# An antibody Fv against a Pseudomonas ChrR-like cupin

The binder covers a surface of strands and adjoining loops on a ChrR-like cupin domain-containing protein from Pseudomonas, where hydrophobic, polar and charged side chains lie close together.

Target: MSLRESHTPSQVQWQPMLLGGQRLEGVSWNILADTGPWQAYWMKMAPGSRSVPHRHAATELLQVLEGEVMDVDGQVFRAGDSLVYAAGSEHWLRSPRGCLLLVVESEPSSLSD

Starting Fv: VH: QVQLQESGPGLVKPSETLSLTCTVSGFIVSDFDNHWVRQAPGKGLEWLGVITTALNTYYNTPFTSRLTISVDTSKNQFSLKLSSVTAADTAVYYCARELRLYLRHWGQGTLVTVSS VL: EIVLTQSPDFQSVTPKEKVTITCRASQSVWSYLHWYQQKPDQSPKLLIKHALHLASGIPSRFSGSGSGTDFTLTINSLEAEDAATYYCQQSYETPWTFGQGTKLEIK

Folding the sequences together gives this model.
């Protein structure tokens, strides 16, 4: 099978996540696939870390793989839960005890990228 | 389809202000971080600055006192003003849209010549 | 400011050969290093994003490797249309910076 890539969370090189050129403290990620129209990555949040508010122009799917994540409304999602944010939503996340997420998102405004 | 198009005067006199506009289509200008990059004839690429979705601006060090980048959401445009120009500011100017910290989409570029 | 130094500045190459271009950062940029191709009188075109990942629409003969400070762009089996200038660019911190460029010509 020469057309397969595989990734293992314990073996990837985690890199700090940047938003607007600014480092998000305690948030790291590793890209899994980028097909142009959509991409997938793992996101790891250290205990006490948070993302910053930002608006998505396209649909974003988050799958909680480990730990838990809290949305701005205080609702908590745990391993096994899936979150889907519709295009145009604005959100940010916290992870008081840390988490590992799978994130799949389409490219905003153009899906042909 | 994402498109960016630079426009503005191709000739600017020394000491005056260089003013360019990037008109975008296929996306809403305020939903992405948008950049200006220039290239002097026969030289490499030089990053000038960015305006973010939060309307913050970051400029390359030599330009912090002369450069202004702004956005006009009603016209779906973002703009560059570079004051007090000299011949050293002669270059092709590109606007570009960022995706995930790389410059995915570029305008075709416009040559601006600074000459008396 | 993070300085990116490319090597070589210029290379004349034979079609079908393997080409390697390097980019060294003055401090770690992790994987926030991207490669662009620019042909005469054209806008830069993204080739490789985040050090390793091929941009949409780019031929598979292009690949990237490296992390931290040392990065490589590889063209396996060079084609005539690959004659261009190649730039690396870091986005780990502002100001964003480009390497000085590597010009490839066909023998």

Binder residues are marked HC (heavy chain) or LC (light chain), and unmarked residues belong to the target. Numbering is sequential along each chain and follows no antibody scheme. Every structure and outcome here comes from prediction, not measurement.

## The CDR3 loops and the surface around Leu18 and Trp29

The first mutant has isoleucine in place of LC Tyr92, which rests against target Leu18. It scores far below the starting design, and the model finds no reliable placement for it. Losing the broad ring may loosen the packing here, though the contacts cannot establish why the cost is so large.

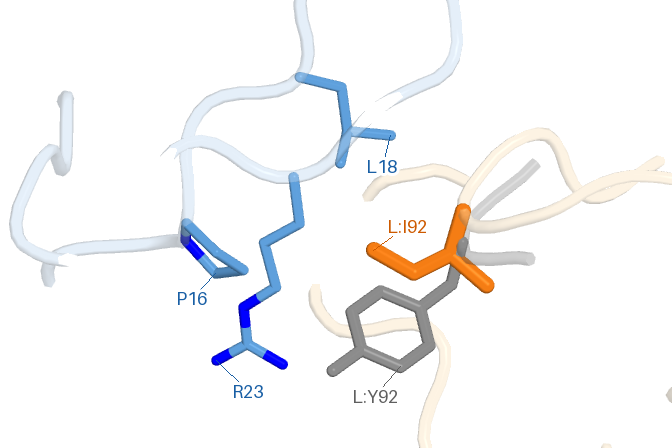
Isoleucine (orange) in place of LC Tyr92 (gray), with target Pro16, Leu18 and Arg23 (blue). These views use one predicted model apiece and draw its polar contacts as dashes; a bond that most other predictions lack is treated as absent in the text.

Next comes tryptophan in place of HC Arg100, which hydrogen-bonds to target Gln39 and forms salt bridges with Glu105 and Glu107. The modelled interface deteriorates sharply, leaving the complex uncertain. A bulky, neutral ring probably cannot stand in for a flexible, positive side chain among these acids.

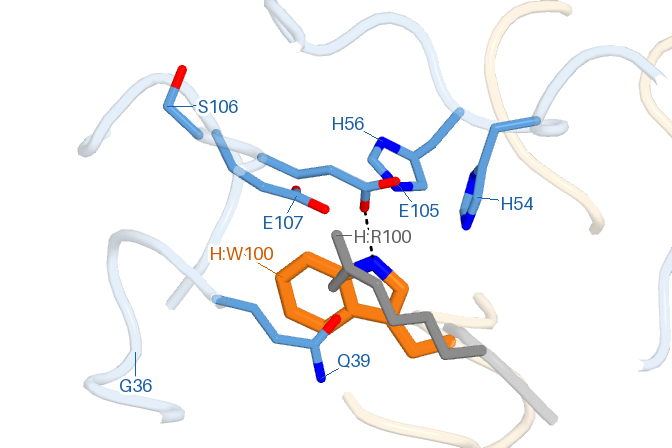
Tryptophan in place of HC Arg100, with target Gln39, Glu105 and Glu107.

A double mutant puts tyrosine in place of HC Phe32, which has no steady contact, and tryptophan in place of LC Tyr32. The latter sits against target Gln15, Leu18 and Trp29, hydrogen-bonding to Trp29 and the backbone of Pro16 and Leu18. The pair comes out far behind in the prediction, with no dependable pose. Disruption of those hydrogen bonds is the likely cause, although neither mutation is tested alone.

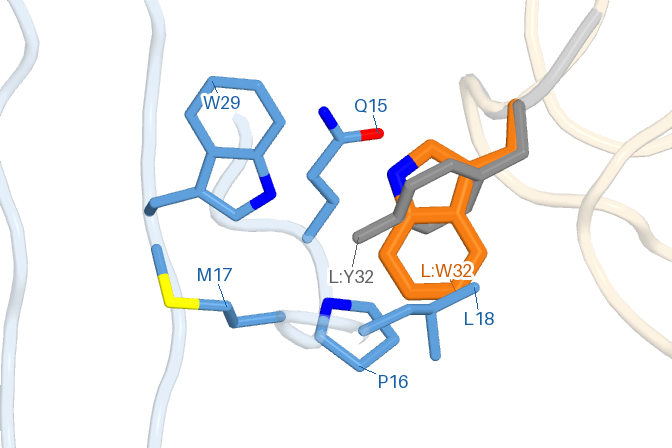
Tryptophan in place of LC Tyr32, laid onto the earlier design's pose, with target Pro16, Leu18 and Trp29.

With leucine in place of LC His50, which lies against target Trp29, the prediction is about level. The leucine only grazes Trp29 and Ile31, suggesting that close packing here adds little. The starting design remains the best design so far.

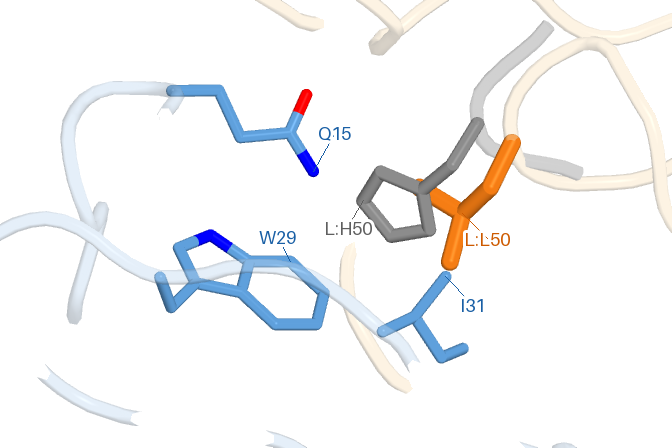
Leucine in place of LC His50, with target Gln15, Trp29 and Ile31.

Another mutant has tyrosine in place of LC Thr94, a CDR3 residue with no steady contact. The modelled interface improves, and the mutation is carried forward. The tyrosine reaches target Gly21, where the lack of a side chain probably lets a ring lie close to the backbone. Elsewhere, HC Ile28 meets Leu111, HC Leu99 meets Pro108, and HC Arg100 trades its Glu107 salt bridge for a hydrogen bond to the Ser106 backbone.

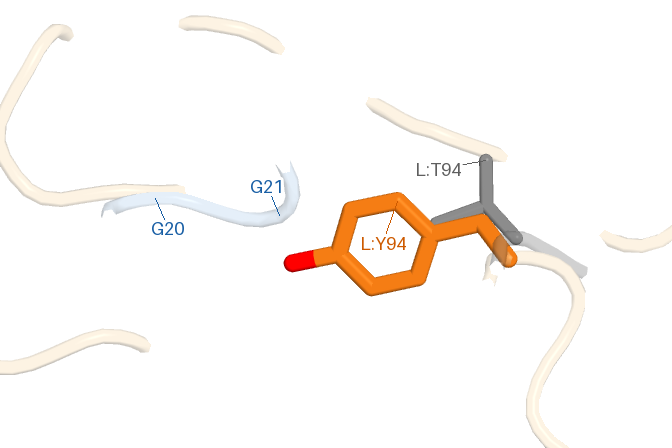
Tyrosine in place of LC Thr94, with target Gly20 and Gly21.

## The CDR1 loops and HC CDR3

Tryptophan in place of HC Arg100 is now paired with tyrosine in place of LC Trp30. The arginine engages target Gln39, Glu105 and Ser106, while LC Trp30 covers Trp14, Gln15 and Pro16. This mutant scores far below the best design so far and cannot be placed with confidence. Given its earlier effect alone, the arginine replacement could account for the drop.

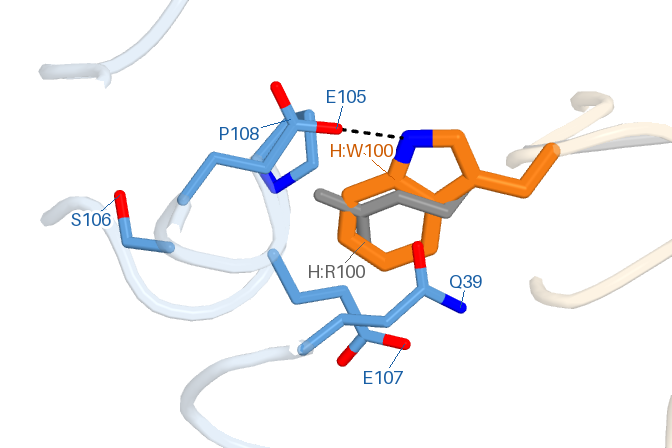
Tryptophan in place of HC Arg100, with target Gln39, Glu105 and Ser106.

The next mutant has phenylalanine in place of HC Ile28, which touches target Leu111, and methionine in place of LC Tyr32, which contacts Gln15, Pro16, Leu18 and Trp29. The modelled interface deteriorates greatly, and no clear pose emerges. The two effects cannot be separated, but methionine, like tryptophan, lacks the hydroxyl that probably helps anchor LC Tyr32.

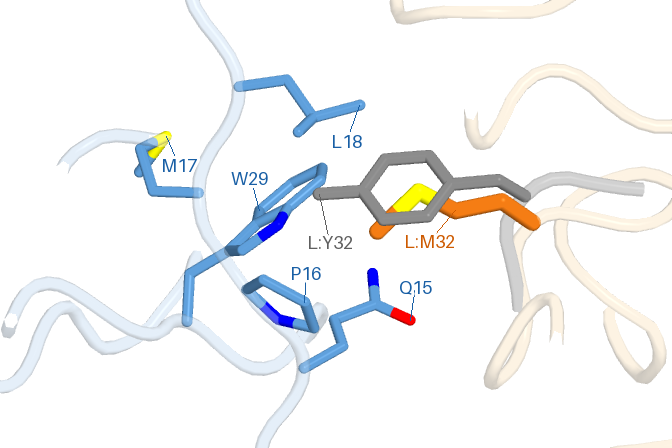
Methionine in place of LC Tyr32, with target Gln15, Pro16, Leu18 and Trp29.

## LC CDR2, HC CDR3 and the strand from Trp29 to Asp34

Histidine in place of HC Leu101, which touches target Leu18, comes with phenylalanine in place of LC His53, which touches Ile31 and Asp34. The pair comes out ahead in the prediction, and both mutations are kept. HC His101 lies against Leu18 and Trp29 and hydrogen-bonds to the Leu18 backbone. LC Phe53 spreads across Ile31, Leu32, Ala33 and Asp34, while HC Ile28 loses Leu111. The gain may come from the added hydrogen bond, from fuller coverage of a largely hydrophobic stretch, or from both.

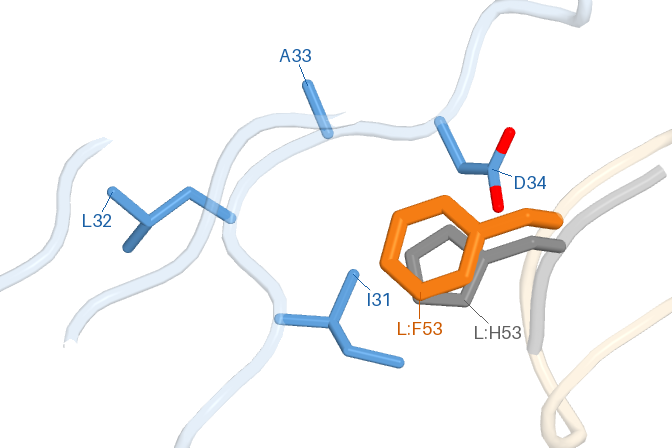
Phenylalanine in place of LC His53, with target Ile31, Leu32, Ala33 and Asp34.

Leucine then goes in place of both HC Arg100, the partner of target Gln39, Glu105 and Ser106, and LC Ala55, which has no steady contact. The mutant scores below the best design so far. HC Leu100 still touches Gln39 but makes neither the salt bridge nor the backbone hydrogen bond, and LC Leu55 stays clear of the target. Although HC Asp31 gains a salt bridge to Arg55, packing alone seems a poor substitute for the arginine's polar contacts.

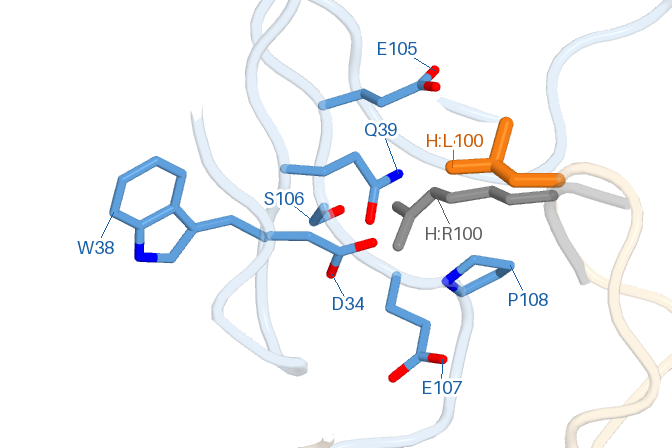
Leucine in place of HC Arg100, with target Asp34, Gln39, Glu105 and Ser106.

Glutamate in place of LC Lys49, a framework residue salt-bridged to target Asp34, is combined with threonine in place of LC Ser56, which has no lasting contact. In the prediction this mutant falls far behind, and its placement is unresolved. Repulsion between the glutamate and Asp34 is a plausible reason, though the charge reversal is not tested alone.

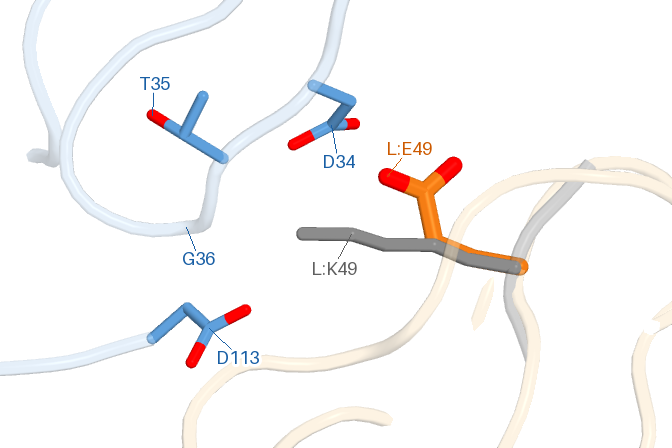
Glutamate in place of LC Lys49, laid onto the earlier design's pose, with target Asp34 and Asp113.

Next are isoleucine in place of HC Arg104 and lysine in place of LC Leu52. Neither original residue contacts the target steadily. The mutant scores above the best design so far, and both mutations are carried forward. HC Ile104 also makes no steady contact and LC Lys52 only brushes target Glu5, so the contacts do not explain the gain.

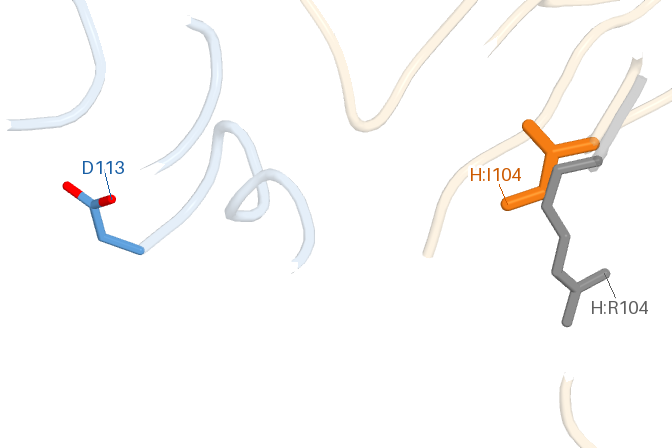
Isoleucine in place of HC Arg104, with target Asp113.

Asparagine in place of LC Leu54, which skims target Asp34, accompanies isoleucine in place of LC Tyr92, which still rests on Leu18. The modelled interface holds about steady, and neither mutation is kept. LC Ile92 maintains the Leu18 contact, while LC Asn54 has no steady partner. LC Trp30 gains Arg23, but HC Arg100 loses a salt bridge to Asp34 and LC Tyr32 its hydrogen bond to the Leu18 backbone. The same isoleucine is very costly in the starting design, so contacts added since may make the ring dispensable.

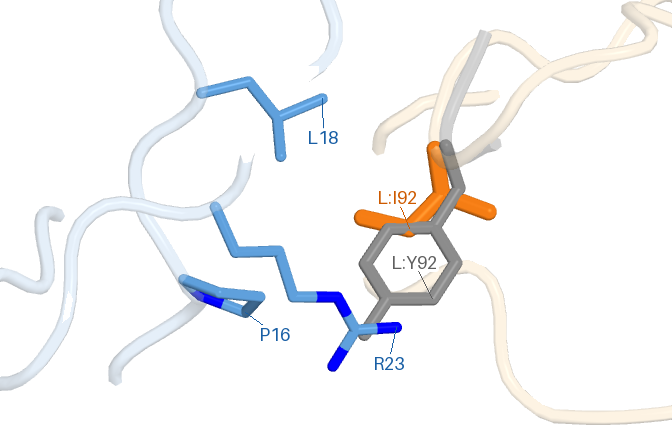
Isoleucine in place of LC Tyr92, with target Pro16, Leu18 and Arg23.

## CDR1 contacts with Leu111, Arg55 and Pro16

One mutant has leucine in place of HC Ile28, which is again touching target Leu111, and glutamate in place of HC Asp31, which pairs with Arg55. It scores about level with the best design so far and is not adopted. HC Leu28 keeps the packing, HC Glu31 loses the salt bridge, and HC Gly26 gains a backbone-to-backbone hydrogen bond with Leu111. These changes may offset one another, or each may matter little.

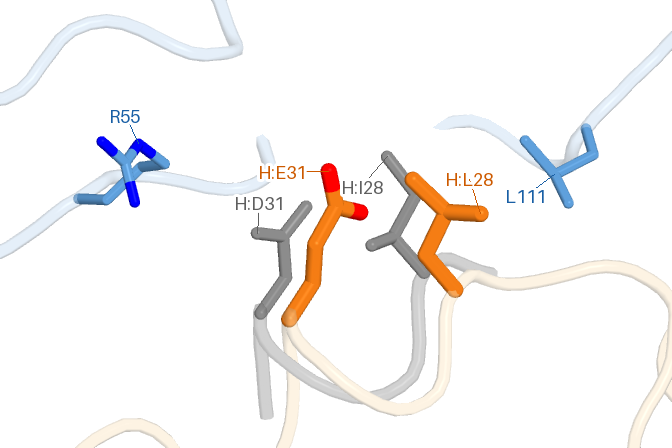
Leucine in place of HC Ile28 and glutamate in place of HC Asp31, with target Arg55 and Leu111.

Tyrosine in place of LC Trp30, which covers target Gln15 and Pro16, is now tried alone. The prediction hardly moves, and tryptophan stays. Tyrosine covers the same two residues, so either ring appears sufficient. This also points to the loss of HC Arg100 as the problem in their earlier double mutant.

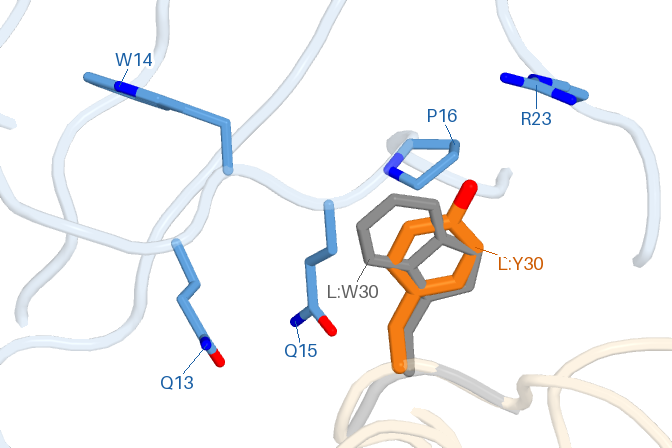
Tyrosine in place of LC Trp30, with target Trp14, Gln15 and Pro16.

Glycine in place of HC Asp31 removes the side chain that pairs with target Arg55. The mutant comes out about even and is not kept. The glycine makes no steady contact, which suggests that this salt bridge contributes little, perhaps because water competes for both charges.

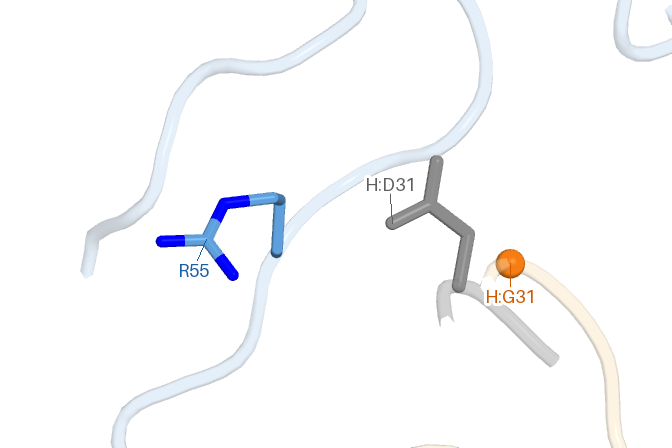
Glycine in place of HC Asp31, with target Arg55.

## The whole interface

The best design overall has histidine in place of HC Leu101, isoleucine in place of HC Arg104, lysine in place of LC Leu52, phenylalanine in place of LC His53 and tyrosine in place of LC Thr94. It scores far above the starting design, and its interface is predicted with confidence.

Final Fv: VH: QVQLQESGPGLVKPSETLSLTCTVSGFIVSDFDNHWVRQAPGKGLEWLGVITTALNTYYNTPFTSRLTISVDTSKNQFSLKLSSVTAADTAVYYCARELRHYLIHWGQGTLVTVSS VL: EIVLTQSPDFQSVTPKEKVTITCRASQSVWSYLHWYQQKPDQSPKLLIKHAKFLASGIPSRFSGSGSGTDFTLTINSLEAEDAATYYCQQSYEYPWTFGQGTKLEIK

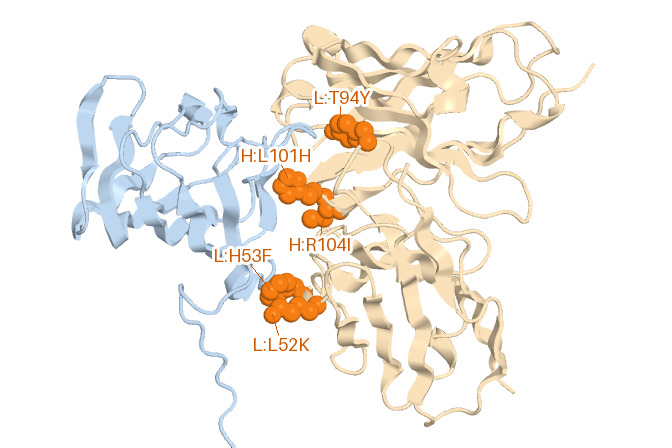
The final complex, with the target pale blue, the binder pale orange and side chains that differ from the start as orange spheres.

The predictions favor a binder that combines ring packing with backbone hydrogen bonds around target Pro16, Leu18 and Trp29, as LC Tyr32 and HC His101 do. They also favor positive side chains, HC Arg100 and LC Lys49, facing the acidic Glu105 and Asp34. Aromatic rings extend the contact through LC Tyr94 on Gly21 and LC Phe53 along Ile31 to Asp34. Support for LC Phe53 is shared with HC His101, just as HC Ile104 and LC Lys52 are favored only as a pair.

There is more freedom at LC 30, which accepts either tryptophan or tyrosine, and at LC 50 and HC 31. Tyrosine is the safer choice at LC 92, since isoleucine is tolerated only in the improved background. The predictions argue against replacing HC Arg100 with a hydrophobic residue and, on the evidence of double mutants, against giving up LC Tyr32 or placing an acid at LC 49, opposite target Asp34.